# Side-chain changes in an antibody Fv against a LysR-family helix-turn-helix protein

The target, from a LysR-family regulatory helix-turn-helix protein of Pseudomonadota: MGLDDALIFTRVVEQHSFTSAAVTLGMQKSTVSRRIAQLEERLGVRLLNRTTRKLRLTEVGQAYYERCRQIM

The starting Fv: VH: EVQLVQSGAEVKKPGSSVKVSCKASGGSFSLYELSWVRQAPGQGLEWMGAIDPGDGDTNYAQKFQGRVTITADESTSTAYMELSSLRSEDTAVYYCARQQNLKIPLGYWGQGTLVTVSS VL: NFMLTQPHSVSESPGKTVTISCTRSSGSIDDEFVQWYQQRPGSAPTTVIYEDSNRPSGVPDRFSGSIDSSSNSASLTISGLKTEDEADYYCQSLDTSIGYVIFGGGTKLTVL

Computed backbone of the complex, before any changes:
């Protein structure tokens, strides 16, 4: 369960896009967005910042991403 | 609970500038993008631009490029929109609107500031 | 960049169902999420649908959002219409290639 969410998160970060990650994962973009939000809620932190122009990691998100990459 | 409180109505002459403020309370000001949206009388919503208060990065709609400046002051949790070279067609209610979370991009709205441009 | 086209007005009787369309002029409606806002006279807009079909807390389940890829459009459906639903409704999406927020032209809903 947590591993699946970490994989989804990692894909979104690497592709810089909820839509692109959704296509790659065979999921709908709304499901990807919901799973990331649920992951953040469980961790009690915000991992991503999305503005009108960009999707980027928070400081905590960068550390979490680096750890996820090491496990894989 | 986040509240966005805007400065009061203004009456301006053509060719002048207006600066509208938007004070945020009860939230993490620097974490969430803030947009300015205007609405001319009887018309629809028109996005003017946005600022990321965390790094000061701005993006402006092409129509307003060169006339609009959006700034933020983290110490007072206040964003500003300045529109220069005012014309009568700039008469509108000006709203600030803030991202509520990752999923709701314009979840909090200020009460609006009427700017009237007339001779 | 693209436009979002809405009907100028719609009307329907209390208790009935209305659907407000939002058609994207170029590119795919599926490229970015669609939001819907309600604006009552004299008030700021409020969010009634985000991410195509989700309701914020406090929005009744008689409000629903959907996407129709074949017509390149989004829809807001309001069932069990109440007189308090009389408002202007706007769809909104992003053009992420340039970072712009795009609003539809707005639809005035009259409940007769």
């Amino acid at each position: 369960m947590g591993l699946d969410d970490a994989l989804i998160f990692t894909r979104v970060v690497e592709q810089h896009s909820f839509t692109s990650a959704a296509v790659t994962l065979g999921m709908q973009k709304s499901t990807v967005s919901r799973r990331i939000a649920q992951l953040e809620e469980r961790l009690g932190v915000r991992l991503l910042n999305r503005t009108t122009r960009k999707l980027r990691l928070t400081e905590v998100g960068q550390a979490y991403y680096e750890r996820c990459r090491q496990i894989m | 609970e986040v509240q966005l409180v805007q400065s009061g109505a203004e009456v301006k002459k053509p060719g002048s500038s207006v600066k509208v403020s938007c004070k945020a309370s009860g939230g993490s000001f620097s974490l969430y993008e803030l947009s300015w949206v205007r609405q001319a009388p009887g018309q629809g919503l028109e996005w003017m631009g946005a600022i990321d208060p965390g790094d000061g990065d701005t993006n402006y709609a092409q129509k307003f490029q060169g006339r609009v400046t959006i700034t933020a002051d983290e110490s007072t949790s206040t964003a500003y929109m300045e529109l220069s070279s005012l014309r009568s067609e700039d008469t509108a209610v000006y709203y600030c609107a803030r991202q509520q979370n990752l999923k709701i991009p314009l979840g909090y709205w200020g009460q609006g500031t009427l700017v009237t441009v007339s001779s | 960049n693209f436009m979002l086209t809405q009907p100028h007005s719609v009307s329907e009787s209390p208790g009935k169902t209305v659907t407000i369309s939002c058609t994207r002029s170029s590119g795919s409606i599926d490229d970015e999420f669609v939001q819907w806002y309600q604006q009552r006279p004299g008030s700021a807009p409020t969010t009634v649908i985000y991410e195509d079909s989700n309701r914020p807390s406090g929005v009744p389940d008689r409000f629903s959002g959907s996407i129709d890829s074949s017509s390149n459009s989004a829809s807001l459906t309001i069932s069990g219409l109440k007189t308090e639903d009389e408002a202007d409704y706007y769809c909104q999406s992003l053009d992420t290639s340039i970072g712009y927020v795009i609003f539809g032209g707005g639809t005035k809903l009259t409940v007769l």

Numbering is sequential along each chain. Antibody residues are marked VH or VL, and unmarked residues belong to the target.

The site had a helical part, including K29, S30 and S33, and a basic stretch from R50 to R56. In the starting model, VL F33 lay against the helical part, VH E33 hydrogen-bonded to T52, and VH D52, VH D55 and VH D57 formed salt bridges across R53, K54 and R56. All structures and binding outcomes here were computed, not measured.

## Design 1: VL G99E

Computationally, the Fv carrying VL G99E bound less favorably than the starting design, which remained the incumbent. The glycine, in CDR-L3, had made a backbone hydrogen bond to T52. The variant could not be placed reliably, so its contacts offered no explanation.

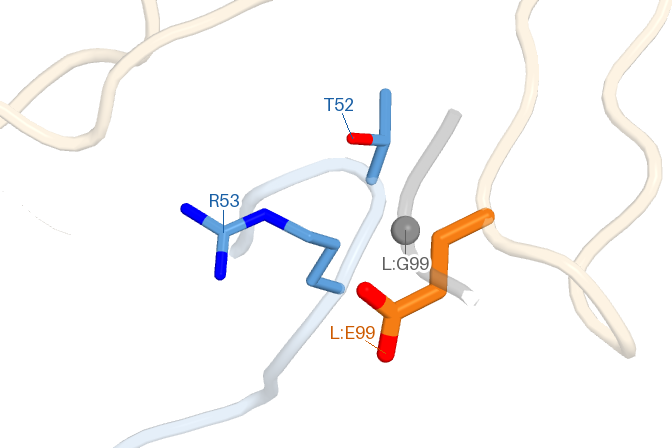
VL G99E beside T52 and R53, with the old side chain in gray, the new one in orange and target residues in blue. Only one of the repeated predictions is pictured each time, with dashes for its possible hydrogen bonds; the text goes by what most predictions agree on, which may be fewer bonds.

## Design 2: VH E33D and VH D55S

Under VH E33D and VH D55S, the predicted interface became weaker. VH E33 had packed against T51 and T52, while VH D55 had paired with K54 and R56. Shorter reach or lost charge could have been responsible, but the changes came together and the new geometry was uncertain.

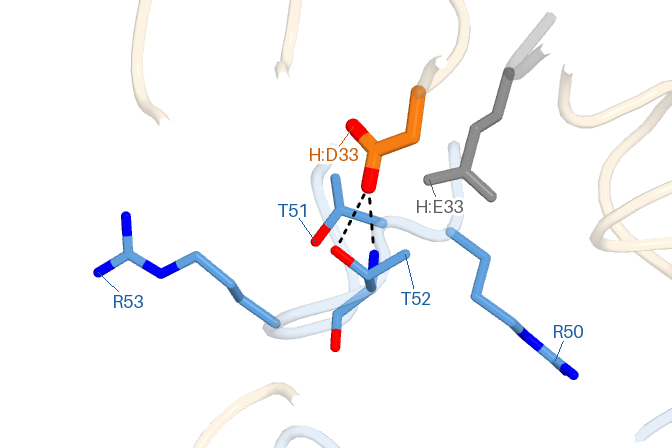
VH E33D with target R50, T51, T52 and R53.

## Design 3: VL E32N

VL E32N made the Fv a worse binder in the prediction. This CDR-L1 glutamate had only grazed K29, and the asparagine had no dependable placement. Removing an acid near a basic surface may have cost some longer-range attraction.

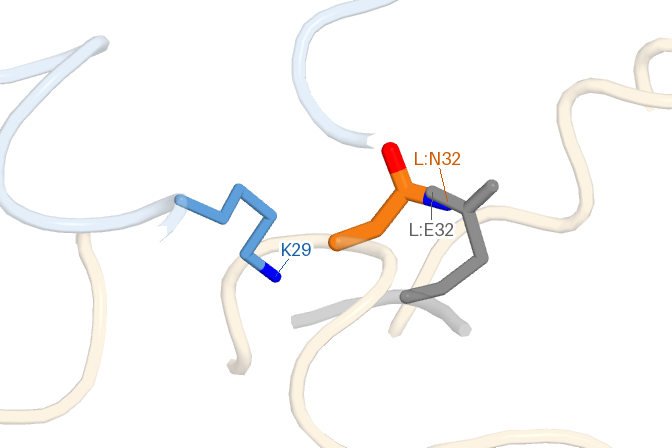
VL E32N near target K29.

## Design 4: VH K103R

VH K103R was predicted to leave the Fv binding more tightly, and this design became the incumbent. The CDR-H3 lysine had skimmed S33, A37 and R50. Arginine hydrogen-bonded to S33 and packed against R34 and A37, suggesting that its broad, flat guanidinium group fitted the helix better at the same charge.

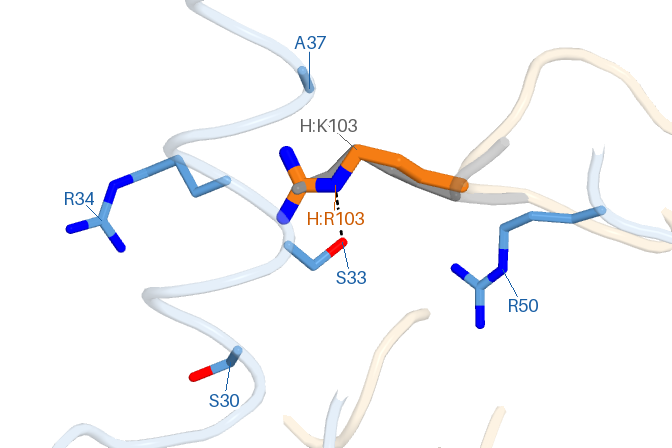
VH K103R among target S30, S33, R34, A37 and R50.

## Design 5: VL G99W

With VL G99W, computed binding compared unfavorably with the incumbent's. Tryptophan lay against T52 and R53, but the backbone hydrogen bond to T52 disappeared. The added surface apparently did not repay that loss.

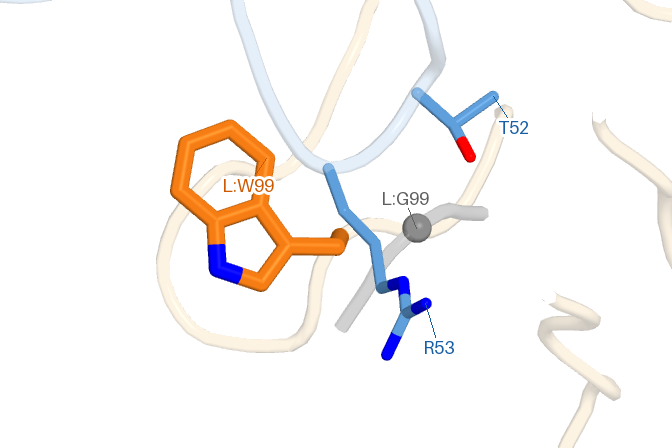
VL G99W beside target T52 and R53.

## Design 6: VL G99D

Under VL G99D, the modelled interface weakened. Aspartate rested against R53 without forming a salt bridge, and the bond to T52 was again missing. Since both acidic and aromatic replacements had fared worse, glycine's small size or backbone freedom probably mattered.

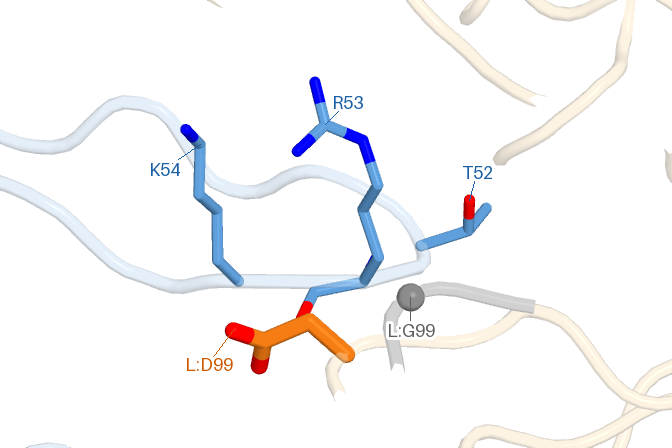
VL G99D with target T52, R53 and K54.

## Design 7: VH E33Y and VL G99H

VH E33Y with VL G99H made predicted binding far worse. Both original residues had hydrogen-bonded to T52. Rings may have crowded that loop, although no trustworthy arrangement emerged to show it.

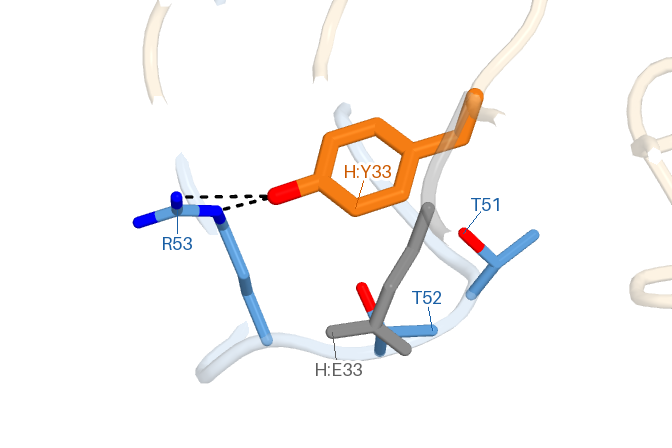
VH E33Y near target T51, T52 and R53.

## Design 8: VH L31D and VL L94N

VH L31D and VL L94N were expected to tighten binding, and both were carried forward. In CDR-H1, the leucine had only brushed N49, whereas aspartate engaged R46 through a salt bridge, a backbone hydrogen bond and packing. VL N94 kept little of its predecessor's contact with T52, and VH L102 gained contact with I36. Charge pairing with R46 was a plausible source of the gain, but neither change was tested alone.

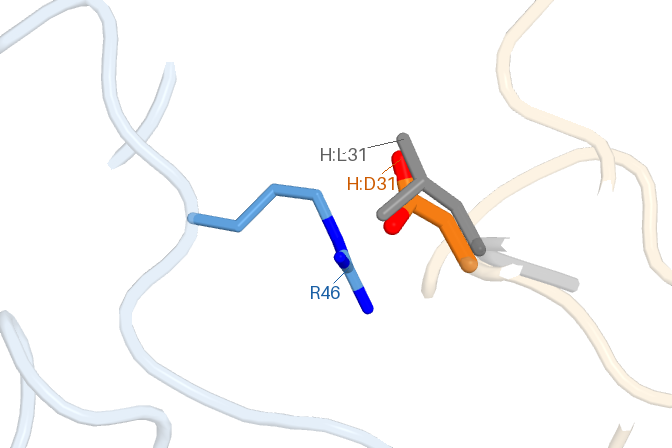
VH L31D beside target R46.

## Design 9: VH D31E and VL T96N

Computationally, the Fv with VH D31E and VL T96N bound less well than the incumbent. Glutamate kept the salt bridge and packing with R46 but lost the backbone hydrogen bond, and VH L102 came away from I36. VL position 96 stayed at the fringe of T52 and R53. The longer acid may have shifted the fit, though the VL change could also have contributed.

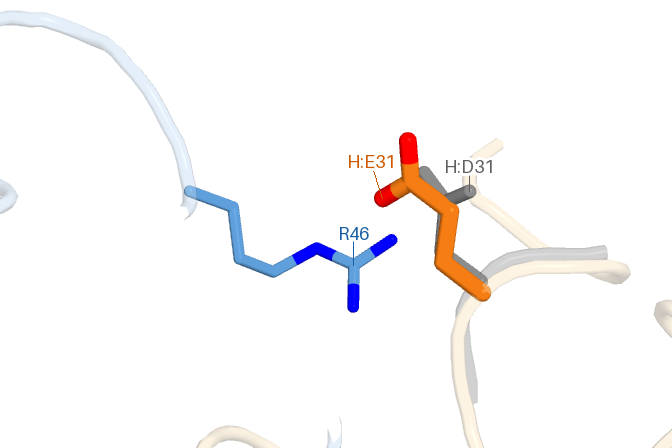
VH D31E beside target R46.

## Design 10: VH L102F

Under VH L102F, the predicted interface became much stronger, giving a new incumbent. Leucine at this CDR-H3 position had been resting on F18 and I36. Phenylalanine kept those contacts and also reached A37, E40, L48 and N49, apparently filling a largely nonpolar patch between helices and strand. N49 also gained a backbone hydrogen bond with VH D31 and a hydrogen bond with VH Q99.

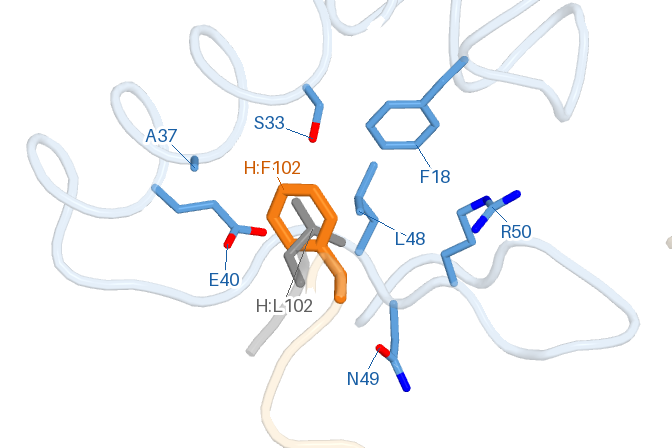
VH L102F among target F18, A37, E40, L48 and N49.

## Design 11: VL F33Q and VL G99S

VL F33Q with VL G99S made the Fv bind far worse in the model. The CDR-L1 phenylalanine had covered K29, S30 and S33. Glutamine retained only K29 of these, while adding a hydrogen bond to R50. Serine touched R53 but gave up glycine's bond to T52, so either change could have been costly.

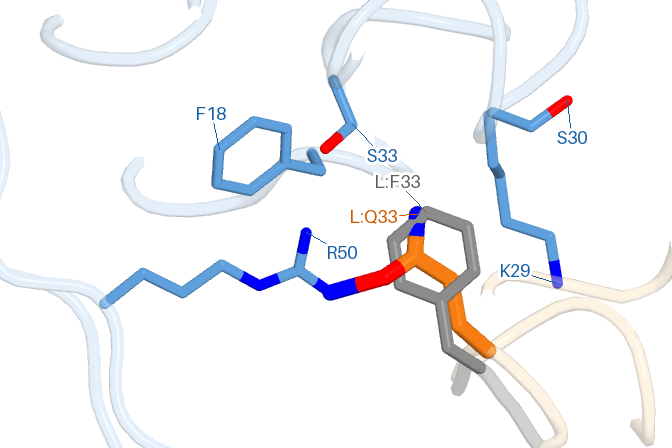
VL F33Q with target F18, K29, S30, S33 and R50.

## Design 12: VH E33D and VL S53D

VH E33D and VL S53D were predicted to leave binding much looser. VH D33 still touched T51 and gained a salt bridge to R53, but lost the hydrogen bonds to T52. VH D52 switched from R56 to K54, and VH T58 lost its backbone bond to R53. VL position 53 went from no steady contact to a glancing one with S30. The shorter VH acid probably disturbed the network around the loop, though it was not tested alone.

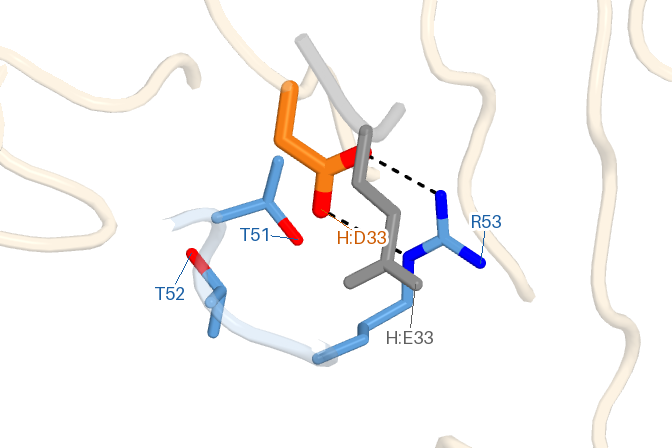
VH E33D against target T51, T52 and R53.

## Design 13: VL D31Q

Computationally, the Fv carrying VL D31Q bound comparably to the incumbent, which was retained. Both residues made a backbone hydrogen bond to T19, which may explain why the side chain mattered little. VH D55 lost its salt bridge to R56 without an evident penalty.

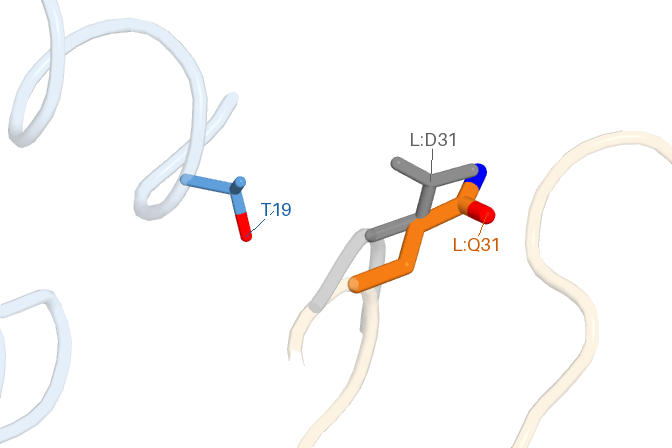
VL D31Q next to target T19.

## Design 14: VH Q99M

Under VH Q99M, the modelled interface became far weaker. The CDR-H3 glutamine had hydrogen-bonded to N49 and the backbone of R50, while methionine merely leaned on R50. The backbone bonds from VH D31 to N49 and from VH T58 to R53 also vanished. Methionine is similar in size, so the missing amide was the likely cause.

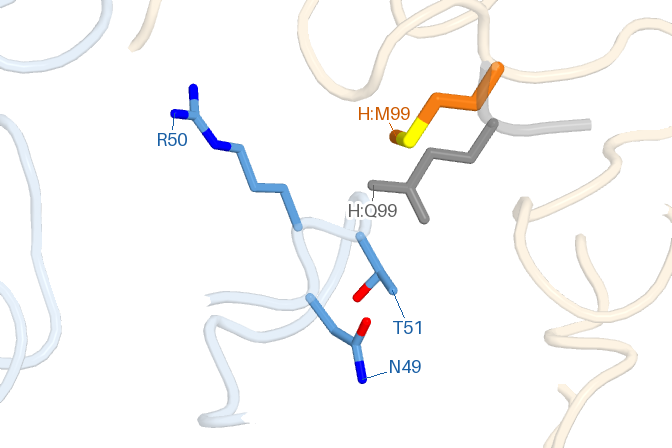
VH Q99M with target N49, R50 and T51.

## Design 15: VL E32Y

VL E32Y made predicted binding much worse. In this incumbent, the glutamate formed a salt bridge with R50, which tyrosine exchanged for a backbone hydrogen bond to K29. VH R103 ended up close to the like-charged R50, and VH D31 lost its hold on R46 and N49. The acid may have been offsetting a crowd of positive charges.

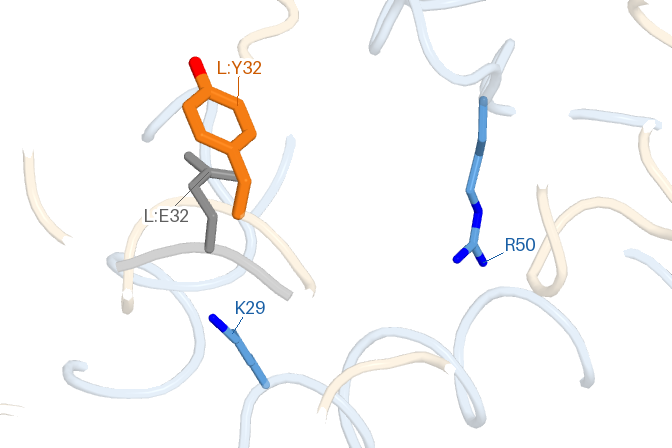
VL E32Y near target K29 and R50.

## Design 16: VH Q99M and VH F102Y

VH Q99M with VH F102Y was expected to bind far less tightly. Methionine again lacked the hydrogen bonds to N49 and R50, and tyrosine kept only E40 and L48 among the ring's former partners. Because VH Q99M had been very costly alone, the tyrosine's share was unclear.

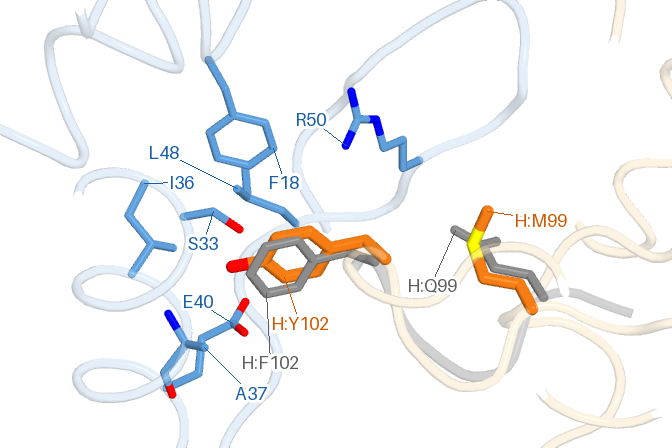
VH F102Y and VH Q99M with target F18, I36, A37, E40, L48 and R50.

## Design 17: VL F33L and VL D52T

With VL F33L and VL D52T, computed binding fell far below the incumbent's. The changes removed the ring lying over K29, S30 and S33 and the CDR-L2 acid paired with K29. A poorer grip around K29 was plausible, but the structure was too uncertain to confirm it.

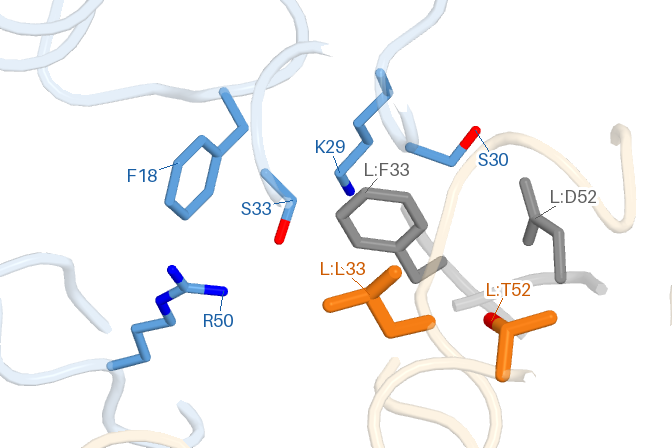
VL F33L and VL D52T with target F18, K29, S30, S33 and R50.

## Design 18: VH F102Y and VL D31S

Under VH F102Y and VL D31S, the predicted interface weakened sharply. Serine preserved the backbone bond to T19. Tyrosine kept F18 but left the rest of the patch for packing and a backbone hydrogen bond with R50, and VH Q99 lost its bond to N49. Both tyrosine designs covered less of the patch, suggesting that the hydroxyl fitted poorly, although neither isolated it.

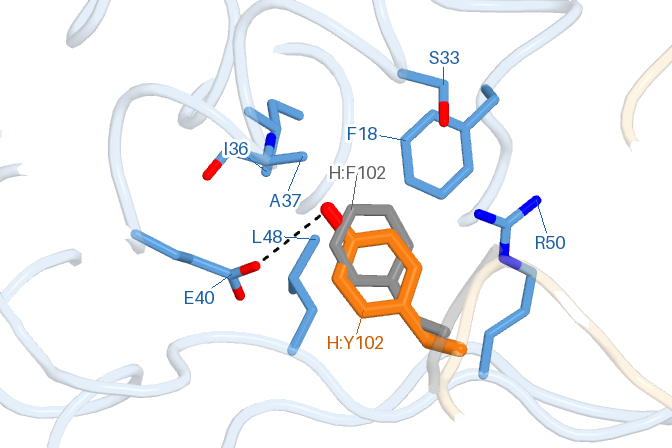
VH F102Y among target F18, I36, A37, E40, L48 and R50.

## The overall best and what the target wants

Design 10 was the best overall, with a confidently modelled interface and far better predicted binding than the start. It carried VH L31D, VH L102F, VH K103R and VL L94N.

Its sequence: VH: EVQLVQSGAEVKKPGSSVKVSCKASGGSFSDYELSWVRQAPGQGLEWMGAIDPGDGDTNYAQKFQGRVTITADESTSTAYMELSSLRSEDTAVYYCARQQNFRIPLGYWGQGTLVTVSS VL: NFMLTQPHSVSESPGKTVTISCTRSSGSIDDEFVQWYQQRPGSAPTTVIYEDSNRPSGVPDRFSGSIDSSSNSASLTISGLKTEDEADYYCQSNDTSIGYVIFGGGTKLTVL

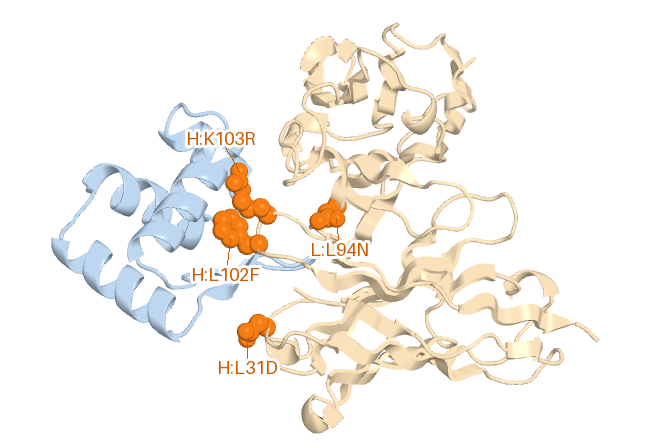
The whole final complex, with the target in pale blue, the Fv in pale orange and side chains that differ from the start as orange spheres.

Against the helical part, the predictions favored phenylalanine at VH 102 for the patch around F18, I36 and L48, arginine at VH 103 beside S33, and keeping the VL F33 ring over K29 and S30. Along the strand and loop, they favored well-placed hydrogen bonds: an amide at VH 99 for N49 and R50, with glutamate at VH 33 and glycine at VL 99 for T52. The preferred design also met basic residues with acids, pairing VH D31 with R46, VL E32 with R50, VL D52 with K29, and the CDR-H2 aspartates with R53, K54 and R56.

VL 31 tolerated glutamine, but the models argued against adding a side chain at VL 99, removing the VH 99 amide or neutralizing VL E32. On the weaker evidence of paired changes, they also disfavored shortening VH E33, lengthening VH D31, replacing VL F33 and adding a hydroxyl to VH F102.